Reading mutations in a nanobody against a DUF1805 domain-containing protein

The target, a DUF1805 domain-containing protein: MAQVEVEINGKKEQGFEIPLPTAPLVGVYSSNGFVMCGYLNLSAAEKLGVSAAMVKGVKTVDDLLKASIQGMTKKAEEKGVKIGMTGKEALSLLS

The starting nanobody: DVQLVESGGGLVQAGGSLRLSCAASGFTSNTFFMYWGRQAPGKGREWVSFIWWADDDTAYASSVKGRFTISRDNAKNTLYLQMNNLKPEDTALYYCAKFSFRGGKPELSWGQGTQVTVSS

Co-folded model of the target and the binder:
Amino acid sequence: MAQVEVEINGKKEQGFEIPLPTAPLVGVYSSNGFVMCGYLNLSAAEKLGVSAAMVKGVKTVDDLLKASIQGMTKKAEEKGVKIGMTGKEALSLLS
Amino acid sequence: DVQLVESGGGLVQAGGSLRLSCAASGFTSNTFFMYWGRQAPGKGREWVSFIWWADDDTAYASSVKGRFTISRDNAKNTLYLQMNNLKPEDTALYYCAKFSFRGGKPELSWGQGTQVTVSS
């Protein structure tokens, strides 16, 4: 696993890249939510009451920051996360 | 604070087996996924095996597939790694890691690791 630091709104947040056989598991999280690749189980995240959003087609944290949000939990939506914004924009709202 | 404590490492001859355990306190319902990683001397961290906590879907690094098996025991709150047919290149510090939620906040935690040394 590669752990990657990223800067969101002047804060250092943590990312991870786990190379799995089909596609890497990629995510970035902060204290108030996270964005993750297509492996994210949004239904499970919703049941846990967390602020989470999903992107697809990413292989690195940098890809994730540039990719478009394609789904999110209600709590993430309440914080302003919307379909089509970038992962970086979503993380700014979740930070 | 969630603590992860690995055990079961040791010195073993090539071809041998070890079973690693990762004991976790206070957290089963909030776990999203767990995995085993390893770090060999002078090398970066490498993932070994992964498990989704909700449905036990698993994955393995190609270097260990067919030799290592990840599993869990919910009654004991313990993650396992059964390592068979060990090779000298499997020598590393093995650690477990967990992605979970605490009070709605995401958290990635990992233990200090257990040393596995495979002699030729």

The site is largely hydrophobic. Binder Phe33, Trp47, Phe50 and Trp52 cover a patch around target Ile18, Leu20 and Leu25. Binder Phe32 reaches target Met36, Leu40 and Leu48, while CDR3 lies over target Tyr29, Phe34 and Val50. Numbering is sequential along each chain and follows no antibody scheme.

All structures and binding effects here are predictions, not measurements. Each mutant is made from, and compared with, the best design so far, called the working design.

Problem: Classify Asn30Asp/Phe99Leu as affinity-enhancing, affinity-reducing or neutral.

Solution: Predicted to be affinity-reducing. Binder Phe99 rests on target Tyr29 and Phe34, while Asn30 only grazes target Leu48. The mutant cannot be placed reliably, but losing a ring between aromatic neighbours is a plausible cost.

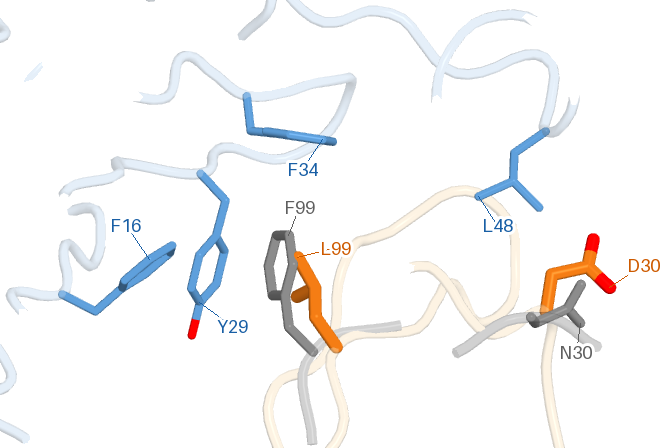
Asn30Asp/Phe99Leu, with old side chains gray, new ones orange, and target Phe16, Tyr29, Phe34 and Leu48 blue. These views use one predicted model apiece and draw its polar contacts as dashes; some don't hold up in repeat predictions, and the text doesn't count them.

Problem: What's the binding outcome of Phe32Leu/Phe33Met?

Solution: A predicted reduction. Both CDR1 rings go, including Phe33, which sits against target strand residues Phe16, Ile18 and Leu25. With no dependable model of the complex, neither mutation can be singled out.

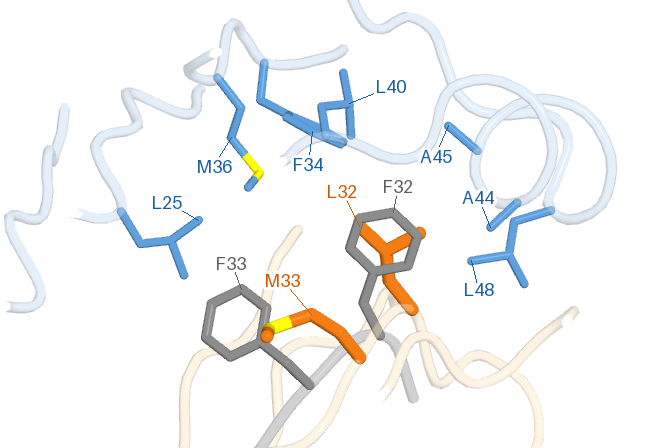
Phe32Leu/Phe33Met near target Leu25, Met36, Leu40 and Leu48.

Problem: What is the expected effect of Phe33Met/Leu108Ile?

Solution: Expected to diminish binding. Flexible methionine may fill the Phe33 site less well, and isoleucine branches differently where CDR3's Leu108 meets target Tyr29. The new contacts are uncertain.

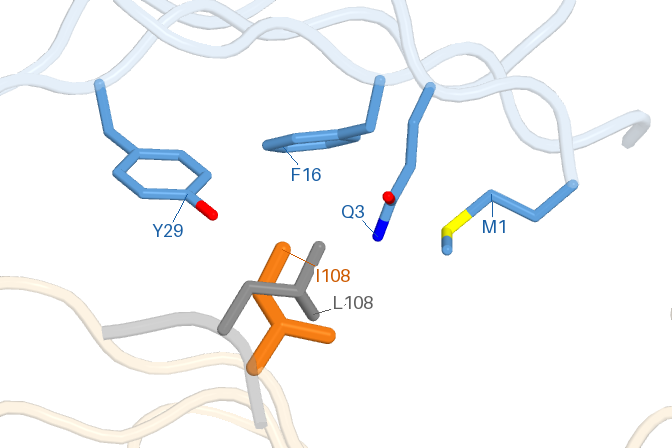
Leu108Ile near target Met1, Gln3 and Tyr29.

Problem: Does Phe33Gly/Phe101Met bind more tightly or more loosely than the working design?

Solution: More loosely, in the prediction. Glycine removes the side chain at 33, and methionine replaces a CDR3 ring touching target Phe34, Leu48 and Val50. Lost hydrophobic contact is a likely cause, though no clear binding geometry emerges.

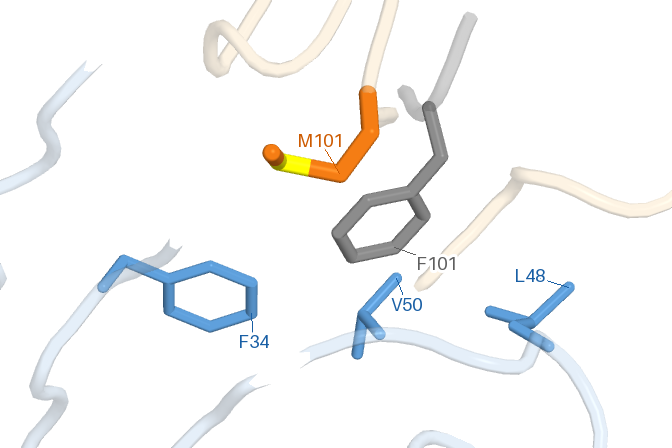
Phe101Met near target Phe34, Leu48 and Val50.

Problem: With Phe33Lys/Gly104Val, is binding tightened or loosened?

Solution: Loosened, as modelled, with the placement unresolved. Lysine would bring a charge into the greasy patch that Phe33 covers. Valine adds bulk in CDR3, where Gly104 just brushes target Val50.

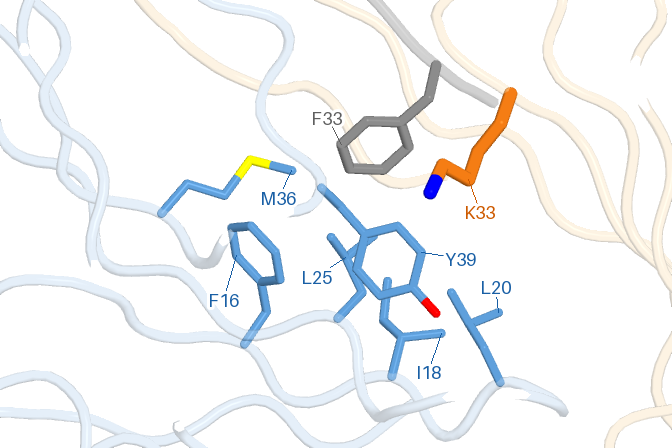
Phe33Lys near target Phe16, Ile18 and Leu25.

Problem: Is Phe99Met/Leu108Trp affinity-enhancing, affinity-reducing or neutral?

Solution: Computed to be affinity-reducing. Both original side chains lean on target Tyr29. A ring added at 108 apparently cannot make up for one removed at 99, although there is no trustworthy structure to check.

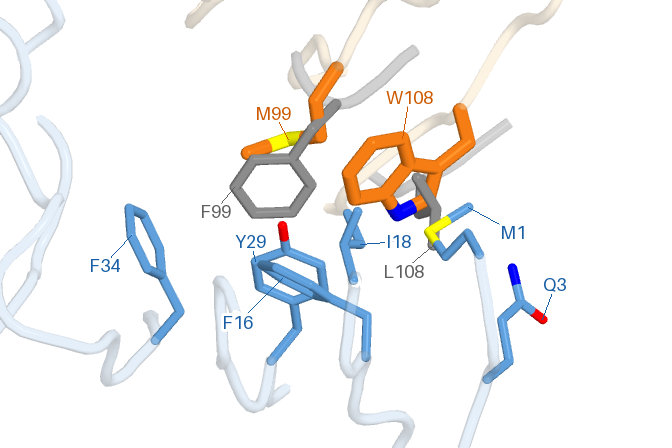
Phe99Met/Leu108Trp near target Phe16, Tyr29 and Phe34.

Problem: What's the binding outcome of Phe33Leu/Phe99Val?

Solution: A predicted reduction, with no settled binding mode. Smaller hydrophobic groups replace the rings facing target Ile18 and Tyr29, respectively, which suggests that size or shape matters as well as greasiness.

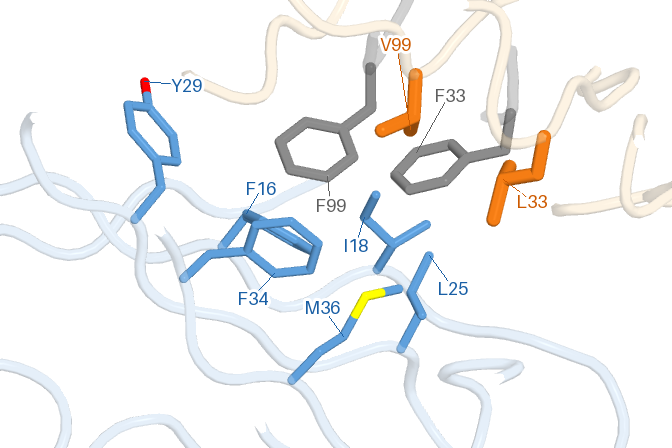
Phe33Leu/Phe99Val near target Ile18, Leu25, Tyr29 and Phe34.

Problem: What is the expected effect of Phe32Leu/Glu107Arg?

Solution: Expected to enhance binding greatly, and this becomes the working design. Where binder Phe32 meets target Met36, Leu40 and Leu48, leucine meets Phe34 and Met36, perhaps fitting the strands better. Binder Pro106 trades target Phe34 for Asn32, and binder Lys105 leaves target Ser31. Neither residue at CDR3 position 107 holds a steady contact, so the contacts cannot explain any role it has. The credit belongs to the pair.

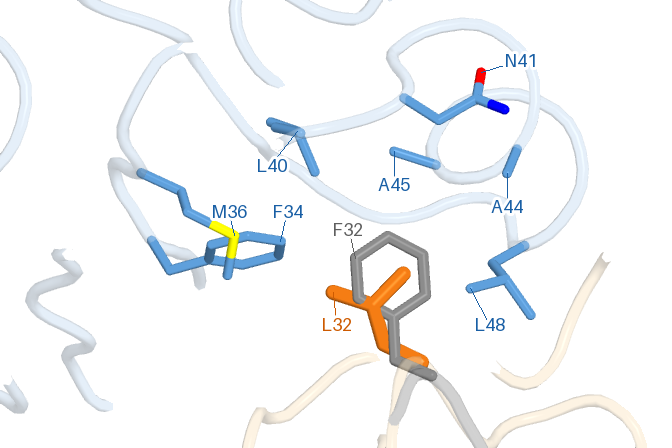
Phe32Leu near target Phe34, Met36, Leu40 and Leu48.

Problem: Does Phe101Trp/Leu108Ile bind more tightly or more loosely than the new working design?

Solution: Far more loosely, by prediction. Trp101 keeps target Phe34 and Val50 but loses Leu48, and binder Lys105 loses a hydrogen bond to target Asn32. Binder Ile108 and Pro106 gain target Met1 and Phe34, respectively, so the contacts do not readily explain so large a drop.

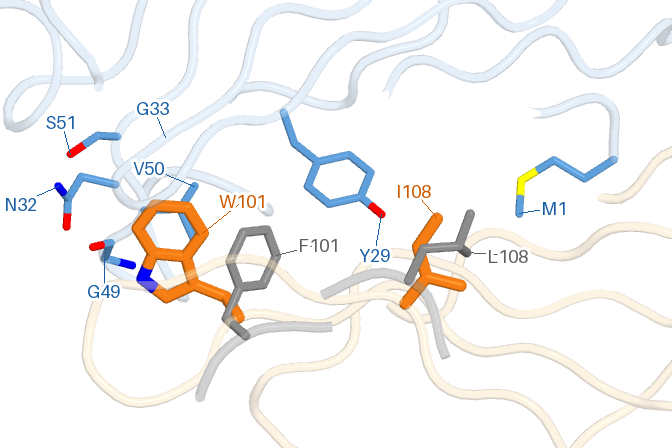
Phe101Trp/Leu108Ile near target Met1, Tyr29 and Val50.

Problem: With Phe101Arg/Pro106Tyr, is binding tightened or loosened?

Solution: Greatly loosened, as modelled. Arginine brings charge to a hydrophobic contact, and tyrosine replaces a rigid proline lying against target Tyr29, Asn32 and Gly33. Either could unsettle CDR3, but the mutant's arrangement is uncertain.

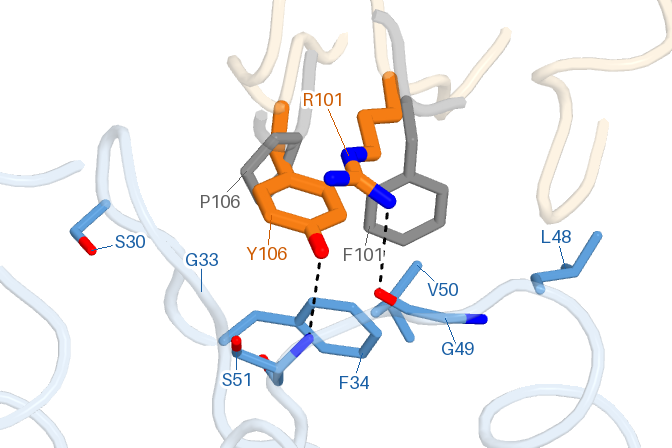
Phe101Arg/Pro106Tyr near target Gly33, Phe34 and Val50.

Problem: Classify Leu32Val/Pro106Gly as affinity-enhancing, affinity-reducing or neutral.

Solution: Predicted to be strongly affinity-reducing, without a reliable complex. Valine may fall short of target Phe34 and Met36, while glycine gives up proline's packing surface and probably slackens the loop.

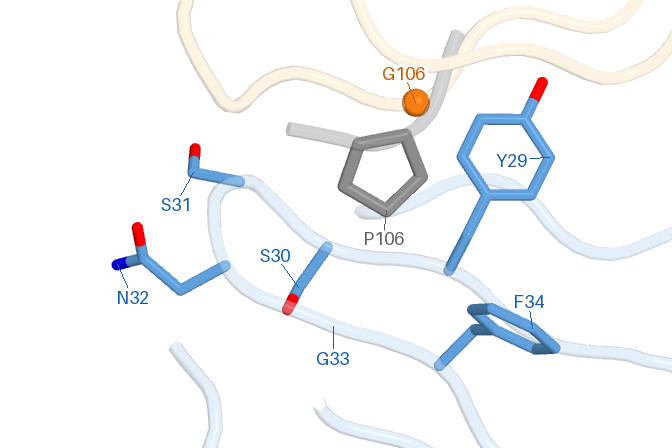
Pro106Gly near target Tyr29, Asn32 and Gly33.

Problem: What's the binding outcome of Phe99Asp/Lys105Tyr?

Solution: A large predicted reduction. Binder Phe99 now sits among target Phe16, Tyr29, Phe34 and Met36, where burying a carboxylate should be costly. Tyrosine also replaces the lysine that hydrogen-bonds to target Asn32. The new contacts cannot be assigned.

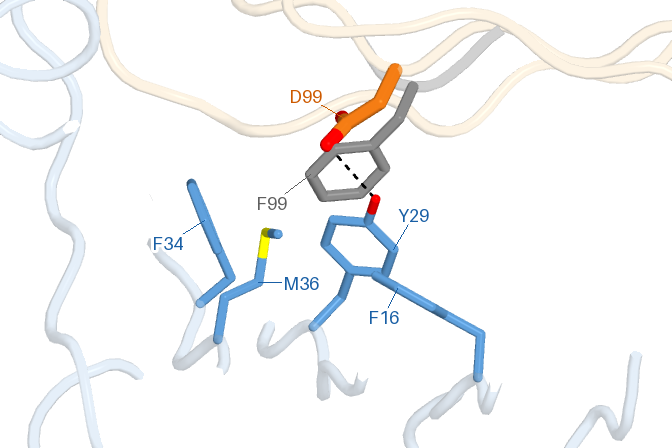
Phe99Asp near target Phe16, Tyr29, Phe34 and Met36.

Problem: What is the expected effect of Ser100Gly/Phe101Val?

Solution: Expected to enhance binding, and both mutations join the working design. Val101 keeps only target Val50, but the partners it releases are taken up: binder Leu32 gains target Leu48, and binder Pro106 gains target Phe34. Binder Lys105 swaps its hydrogen bond for contact with target Ser31. Position 100 has no lasting contact before or after. Together, the smaller residues may let their neighbours settle closer.

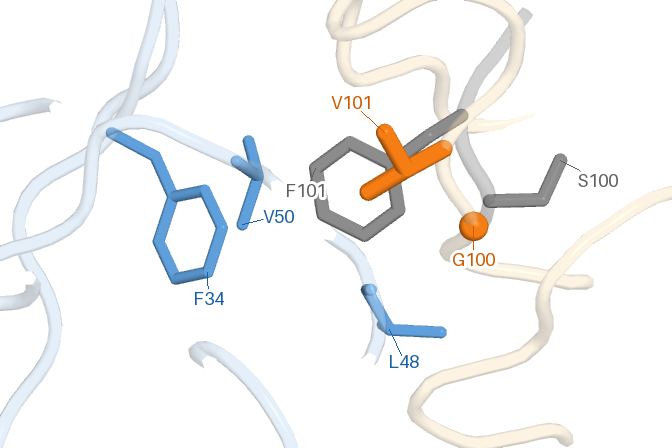
Ser100Gly/Phe101Val near target Phe34, Leu48 and Val50.

Problem: Does Phe33Met/Phe99Ile bind more tightly or more loosely than this working design?

Solution: Far more loosely, in the prediction. The two rings share target Phe16 and span the strands from Ile18 to Met36. Aliphatic replacements probably cover that surface poorly, and no convincing complex results.

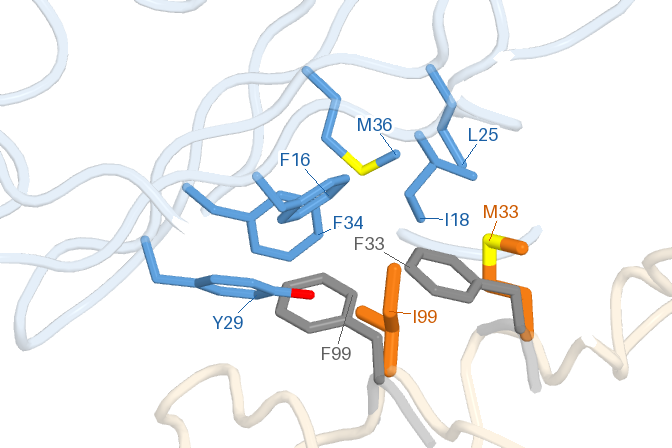
Phe33Met/Phe99Ile near target Phe16, Ile18, Tyr29 and Met36.

Problem: With Thr31Ser/Val101Phe, is binding tightened or loosened?

Solution: Loosened, as modelled. Phe101 regains target Phe34 and Leu48, but binder Asn30 and Leu32 lose Leu48, and Ser31 lacks threonine's faint touch on it. Binder Leu108 also loses target Met1. The ring may crowd CDR1 away, though its effect is not isolated.

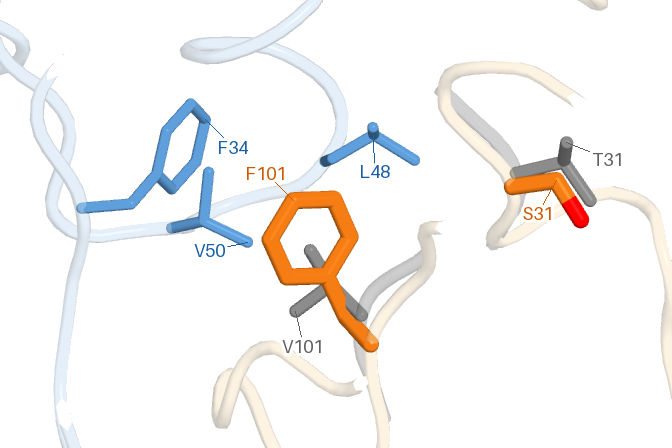
Thr31Ser/Val101Phe near target Phe34, Leu48 and Val50.

Problem: Is Phe99Ile/Val101Met affinity-enhancing, affinity-reducing or neutral?

Solution: Computed to be strongly affinity-reducing. Isoleucine removes the ring from the target's aromatic cluster, and methionine lengthens the side chain beside target Val50. The structure is unresolved, but the outcome echoes every other mutant lacking Phe99.

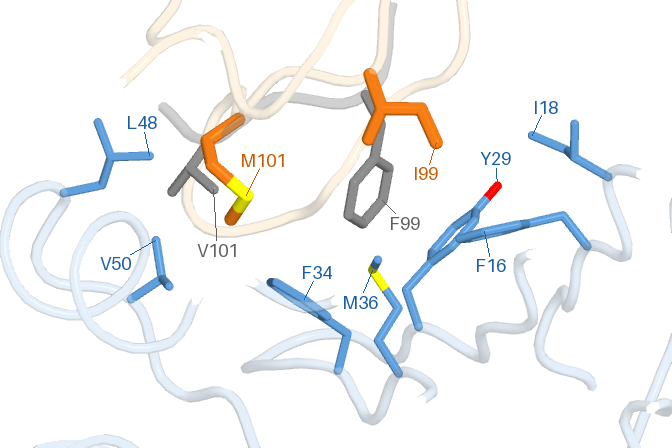
Phe99Ile/Val101Met near target Phe16, Tyr29, Phe34 and Val50.

The best design carries Phe32Leu/Ser100Gly/Phe101Val/Glu107Arg. It is predicted to bind far better than the start, with moderate confidence in its modelled interface.

Final sequence: DVQLVESGGGLVQAGGSLRLSCAASGFTSNTLFMYWGRQAPGKGREWVSFIWWADDDTAYASSVKGRFTISRDNAKNTLYLQMNNLKPEDTALYYCAKFGVRGGKPRLSWGQGTQVTVSS

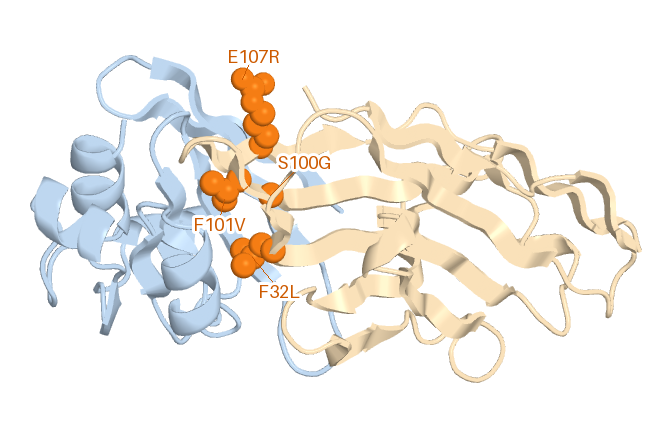
The final complex, with the target pale blue, the binder pale orange and side chains that differ from the start as orange spheres.

The predictions favor a binder that covers the target's hydrophobic strands with phenylalanines at 33 and 99 and keeps proline at 106. Every mutant replacing one of these fares worse, although each carries a second mutation. Binder Tyr35, Trp47, Phe50 and Trp52 supply further aromatic packing, with Trp47 hydrogen-bonding to the backbone of target Pro19, but these positions are untested.

Around target Leu48 and Val50, the predictions favor smaller hydrophobic side chains: leucine at 32, paired with Arg107, and valine at 101, paired with Gly100. They argue against charge at 33, 99 or 101, against trading the rings at 33 and 99 for aliphatic groups, and against adding bulk at 101 merely because it touches more of the target.